Mutating a minibinder against a phage AdoMet_MTases domain protein

The target was an AdoMet_MTases domain containing protein from an uncultured Caudovirales phage.

Target sequence: MKATKKAWKSATDNLRARQVQRQHTDDNRTAPNVLRDYKLHLQKCGFGESILDVGCGGQFLKTQIPSDVHYIGIDAFPIDGIDTLKLAIEDDESLVLSVDTVCCMAVLDNCRNFDKAIENIKQIAKKNIIILTGIDIEVDQYHTFKLQLEDFSERFKDWNQTHYEELTPKVWLLCYSR

Starting binder: MAEYLQELVKLAVKLREEPTPEALKELVEYASKHAGKFAVLEIDEEEMIIKVRFINGSPKGPITINLR

Predicted starting complex, target first:
């Protein structure tokens, strides 16, 4: 599954505009929800001593981990003022990295090349892969792919599935180890 | 931290694409000169890896940068 650079950039820009809008409304009006409890998701899966945060955006995940865990956030489109490694997970340059755990928190249905992304995270991660993803969500201004559970199970046959949970309708937590 | 790691990644990629003694020297010199600001490094030229332990990071879980 592959998207054009233009479609990928547009979807990323739309998602970030929505995140800013939601911060003005969700933070002021909504209770914390299960999707944002990244600390609990990490505890369910195990995360070792180093984490690569794929498509890290504002790095909310960093606020949810112990401060002595080695954290690297990567993003193809870094946000100004955030200490982000400018790198797409699909890039071969990412393969120089090895960490205990790769985290993909709501990013794989908004990537450029799904097959390459999965291939690279499986090479980078020494122990765990933690994925929070939309499943069966239509392609739109926010999403580059309509992902199914089979898209993950097919590509992770060589890993142990340690967690498999629909947290809310169409949003799944998937954890793999080796 | 990311600016330092960005340059390490760039130099590591360069070394992997064209593995010359000059590329390795450039990477080792850069890594060594800048490490004290951000990280404690362990460079293993036999295994062709750099282990990066951030100044505030656990000694048990350094990040690995693969040089080949």
């Amino acid at each position: 599954m592959k998207a054009t650079k233009k479609a990928w950039k547009s979807a990323t820009d739309n998602l970030r505009a929505r995140q800013v809008q939601r911060q003005h409304t969700d933070d002021n009006r909504t209770a914390p929800n299960v999707l944002r409890d990244y600390k609990l998701h990490l505890q369910k899966c195990g995360f070792g001593e180093s984490i690569l945060d794929v498509g890290c955006g504002g790095q909310f995940l960093k606020t949810q981990i112990p401060s002595d865990v080695h954290y690297i956030g990567i993003d193809a489109f870094p946000i100004d003022g955030i200490d982000t490694l400018k790198l797409a997970i699909e890039d071969d340059e990412s393969l120089v990295l090895s960490v205990d755990t790769v985290c993909c928190m709501a990013v794989l249905d908004n990537c450029r090349n799904f097959d390459k992304a999965i291939e690279n995270i499986k090479q980078i991660a020494k122990k765990n892969i933690i994925i929070l993803t939309g499943i069966d969500i239509e392609v739109d201004q926010y999403h580059t792919f309509k992902l199914q559970l089979e898209d993950f199970s097919e590509r992770f046959k060589d890993w142990n599935q340690t967690h498999y949970e629909e947290l809310t309708p169409k949003v799944w937590l998937l954890c793999y180890s080796r | 931290m990311a600016e330092y790691l960005q340059e390490l990644v760039k130099l590591a990629v360069k070394l992997r694409e064209e593995p010359t003694p000059e590329a390795l020297k450039e990477l080792v010199e850069y890594a060594s000169k800048h490490a004290g600001k951000f990280a404690v490094l362990e460079i293993d030229e036999e295994e062709m890896i750099i282990k990066v332990r951030f100044i505030n990071g656990s000694p048990k879980g350094p990040i690995t940068i693969n040089l080949r």

All structures and binding effects here were computed by a model, not measured in a laboratory.

Round 1 applied F54L/G61A to the starting binder, the first reference. Both loop residues had hydrogen-bonded to target H70 through their backbones, and F54 also packed against it. The predicted effect was negative. L54 touched target H70 and I72 but lost its backbone bond, while A61 kept its own and met target E49. Either mutation could have been responsible.

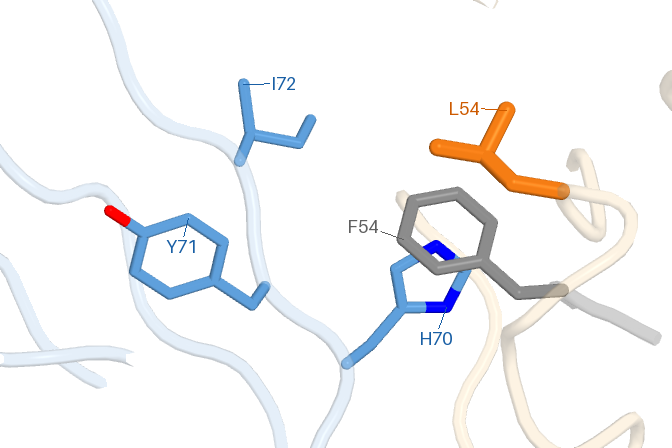
F54L beside target H70, Y71 and I72, with the old side chain gray, the new one orange and target residues blue. Here and below, any dashes link polar atoms that lie close in one sampled model; some don't hold up in repeat predictions, and the text doesn't count them.

Round 2 tested S58V/T64Q. Loop residue S58 had shared a backbone hydrogen bond with target D68, while T64, in strand 3, paired with and packed against target S98. The variant was predicted to bind much more weakly. Q64 preserved the threonine's contacts, but V58 only grazed target D68. That made the branched valine the likelier cause, though it was not tested alone.

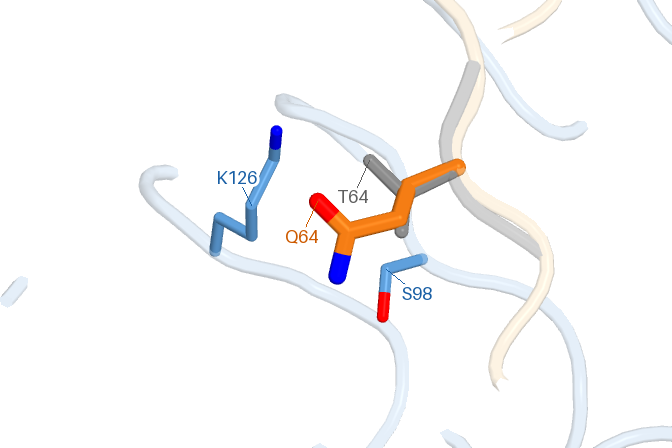
T64Q with target S98 and K126.

Round 3 reversed charges with R16E/R53E. In helix 1, R16 had hydrogen-bonded to the backbone of target L95 and rested on V96; R53, in strand 2, lay at the fringe of target H70. A large predicted loss followed, and the model could not place the binder reliably. Glutamate cannot donate arginine's hydrogen bond, and acidic residues nearby, such as target E93, may have repelled it. The separate effects remained unknown.

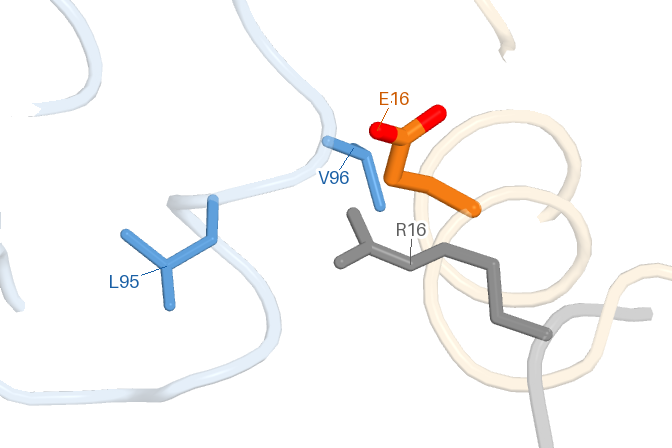
R16E near target L95 and V96, with the variant laid onto the reference pose.

Round 4 tried N66L in strand 3. The asparagine had packed on target V96, paired with it backbone to backbone, and made further hydrogen bonds to that backbone and to target S98. Predicted binding was essentially unchanged, and the reference stayed. L66 retained the backbone pairing and packed against target V96 and S98, so added packing may have offset the missing side-chain bonds.

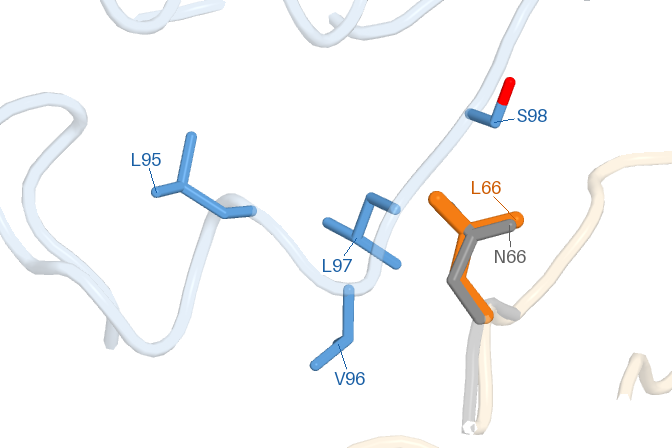
N66L alongside target L95, V96, L97 and S98.

Round 5 combined G57L/I63W. Loop residue G57 had sat just at the edge of target D68 and H70, while I63, in strand 3, nestled against target H70, I72 and V99. By the model, the variant was far less likely to bind, and no dependable pose emerged. Tryptophan may have overfilled the isoleucine's site, or the loop may have needed glycine's flexibility.

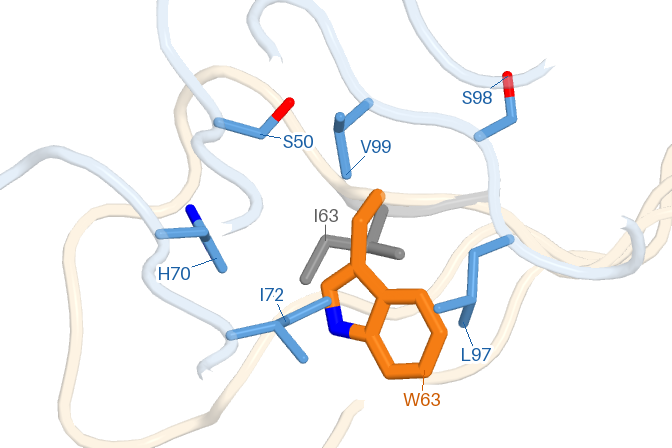
I63W with target S50, H70, I72, L97, S98 and V99.

Round 6 introduced A12S in helix 1, where alanine had packed on target V96. This was expected to be a weaker binder. S12 still touched the valine and the contacts were otherwise unchanged, so they did not explain the result. A hydroxyl may simply be a poorer neighbor for this nonpolar surface.

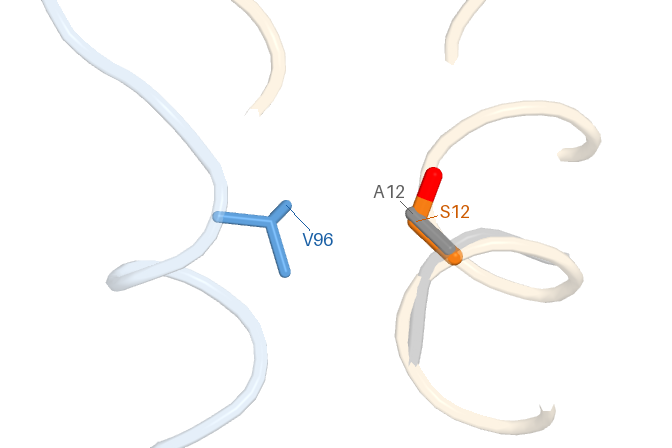
A12S next to target V96.

Round 7 changed the binder's N-terminus with M1H. The methionine had hydrogen-bonded to target D83 through its backbone. The predicted effect was neutral, and the mutation was not kept. H1 made the same bond, which presumably depended little on the side chain.

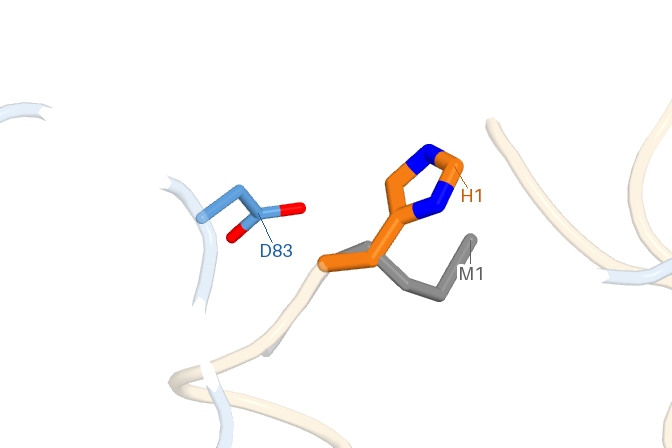
M1H next to target D83.

Round 8 tested I65Q, replacing a strand 3 residue that had packed against target V96. The model predicted a large loss and left the binding pose uncertain. A polar amide probably could not replace isoleucine's hydrophobic packing, and glutamine also favors strands less.

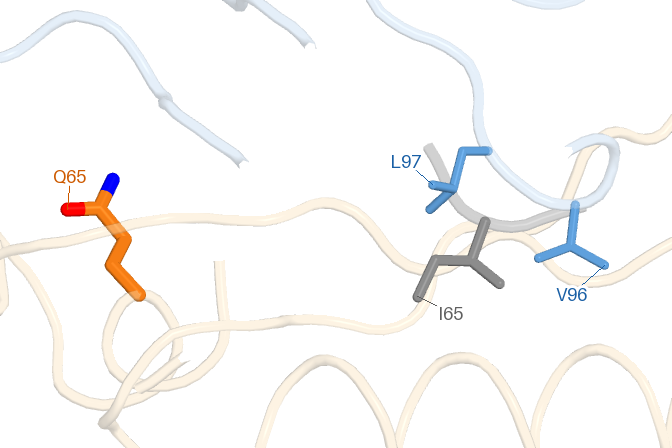
I65Q near target V96 and L97, with the variant laid onto the reference pose.

Round 9 made S58Y, at the serine whose backbone had bonded to that of target D68. The predicted effect was strongly negative. Y58 found no consistent contact with the target. Binder K60 instead touched target E49 and formed a salt bridge with D68, suggesting that the loop had rearranged and that the new charge pair was poor compensation.

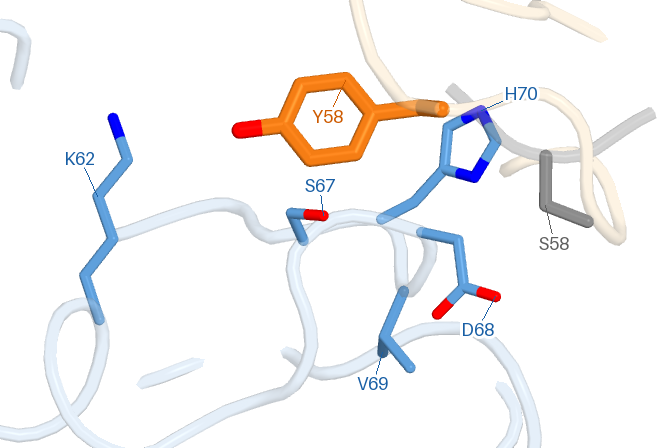
S58Y with target K62, S67, D68, V69 and H70, with the old binder laid onto the new pose.

Round 10 tried A12E, again at the alanine facing target V96. The variant was expected to be a much weaker binder, and the model settled on no trustworthy complex. Together with the milder result for serine, this suggested a nonpolar site where a hydroxyl was costly and a larger, charged group more so.

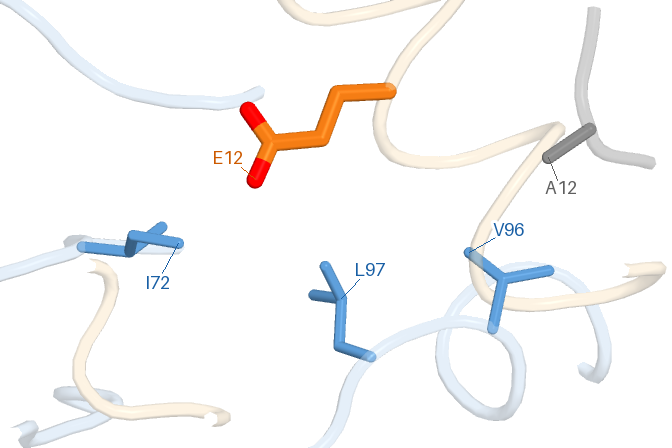
A12E near target I72, V96 and L97, with the variant laid onto the reference pose.

Round 11 paired S58A/I63M, altering the serine bonded to target D68 and the isoleucine set against target H70, I72 and V99. Binding was predicted to be far weaker. A58 touched target H70 but lost the D68 bond, and M63 held on to target I72 alone. Either change could have mattered. Even small alanine had let the bond go, so bulk alone seemed insufficient to explain position 58; serine's hydroxyl may have helped shape the loop.

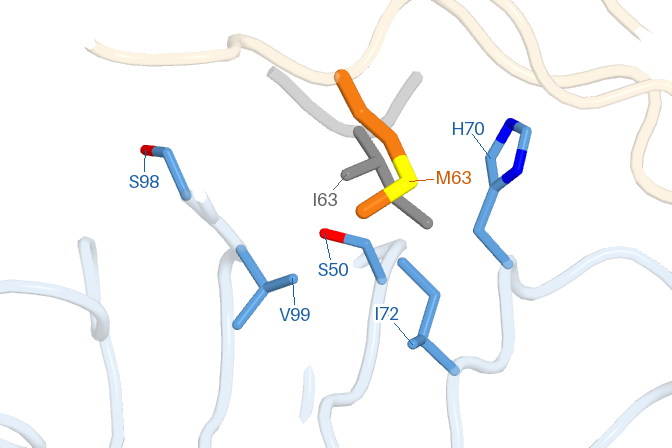
I63M with target S50, H70, I72, S98 and V99.

Round 12 introduced R53Y, at the strand 2 arginine that had only brushed target H70. The variant was predicted to bind more tightly and became the reference. Y53 itself still made little contact with the histidine. Elsewhere, binder M1, L5 and S58 gained packing on target D83, L85 and E49, respectively, while G61 lost its bond to target H70 and T64 its packing on target S98. Tyrosine suits strands and may have steadied the binder, but the contacts gave no clear explanation.

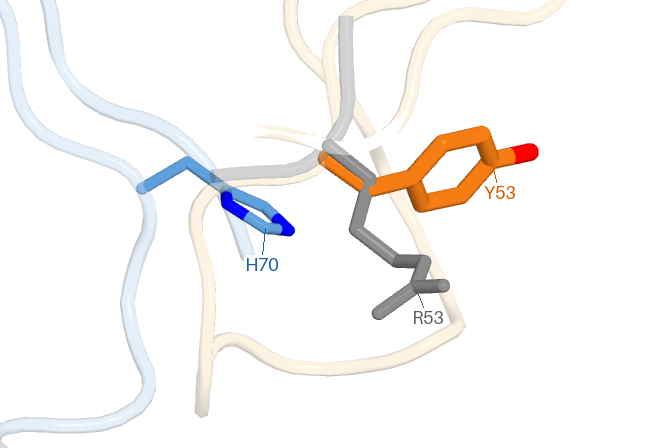
R53Y beside target H70.

Round 13 added M1R/G61L to the R53Y reference. M1 had packed on target D83, and G61 had lightly touched target E49, S50, H70 and D100. The result was a large predicted loss. R1 formed a salt bridge with target D83 and hydrogen-bonded to the backbone of target Y71, but it also approached the like charge of target K62. L61 packed on target E49. Repulsion or a strained loop could have outweighed the new contacts; the pair did not distinguish them.

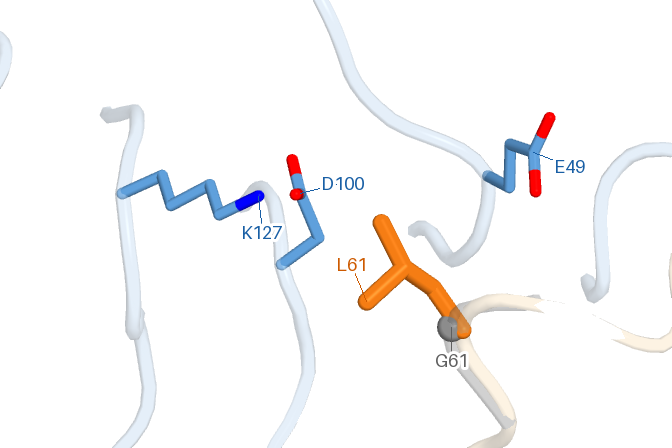
G61L with target E49, D100 and K127.

Round 14 tested G57P, at the loop glycine on the margin of target D68 and H70. The model rated this variant much less likely to bind. P57 packed against target S67 and D68, but binder S58 lost a hydrogen bond to target E49, and binder M1 and L5 lost packing on target D83 and L85. As may have happened with leucine in round 5, the loop probably needed a backbone shape most accessible to glycine.

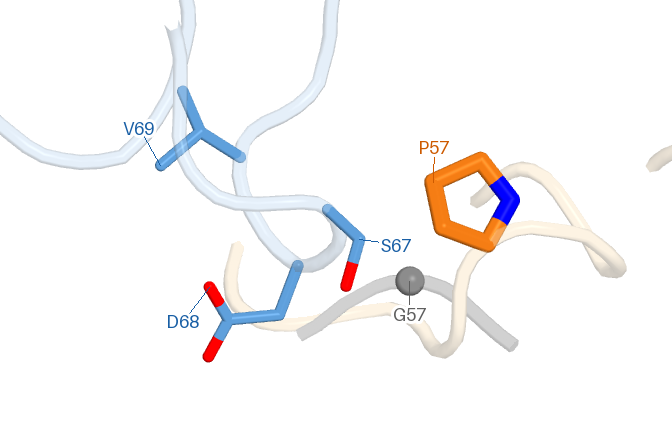
G57P with target S67, D68 and V69, with the old binder laid onto the new pose.

Round 15 applied F54L/N56G. In the reference, F54 had packed on target H70 and I72 and bonded to H70 through its backbone, while N56 had skimmed target S67 and D68. The pair gave a predicted gain and was carried forward. L54 kept the packing and bond with target H70 but no longer packed on I72, and G56 remained peripheral. Glycine may have relaxed the loop, although the contacts did not account for the gain. F54L had also appeared in round 1, with a different partner and reference, so neither mutation could be credited alone.

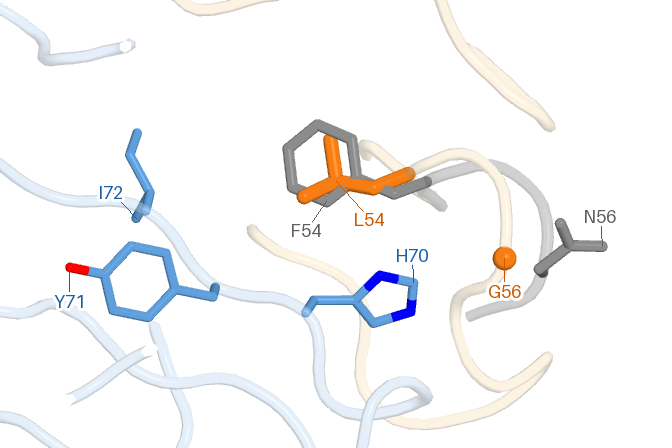
F54L/N56G with target H70, Y71 and I72.

The best design carried R53Y/F54L/N56G. It was predicted to bind more tightly than the starting binder, with a confidently modelled interface in which Y53 now packed against target H70.

Final binder: MAEYLQELVKLAVKLREEPTPEALKELVEYASKHAGKFAVLEIDEEEMIIKVYLIGGSPKGPITINLR

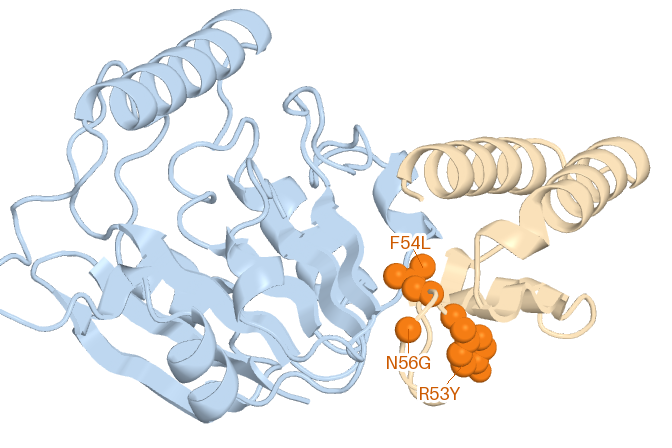
The final complex, with the target pale blue, the binder pale orange and the side chains that differ from the start as orange spheres.

Overall, the predictions favored nonpolar packing around target V96 and I72, framed by backbone hydrogen bonds. Binder V9, R16 and I65 covered target V96, while L5 met target I72 and L85, and I63 met target H70, I72 and V99. Isoleucine was preferred to glutamine at position 65, and alanine to serine or glutamate at position 12. Keeping I63 and R16 also looked prudent, though both were changed only in pairs. Binder T64 and N66 paired with the backbone of target S98 and V96, and M1 and A2 bonded to target D83. These backbone contacts allowed some freedom, as histidine at position 1 and leucine at position 66 were tolerated.

Near target E49, D68 and H70, the model favored tyrosine at binder position 53, leucine at 54 together with glycine at 56, and a loop that retained G57, S58 and G61. Every variant that replaced one of those last three was predicted to bind more weakly, although the evidence for G61 came only from paired mutations. The predictions argued against crowding or stiffening this loop, against new polar or acidic groups at positions 12 and 65, and against trusting an added salt bridge to make up for disruption elsewhere.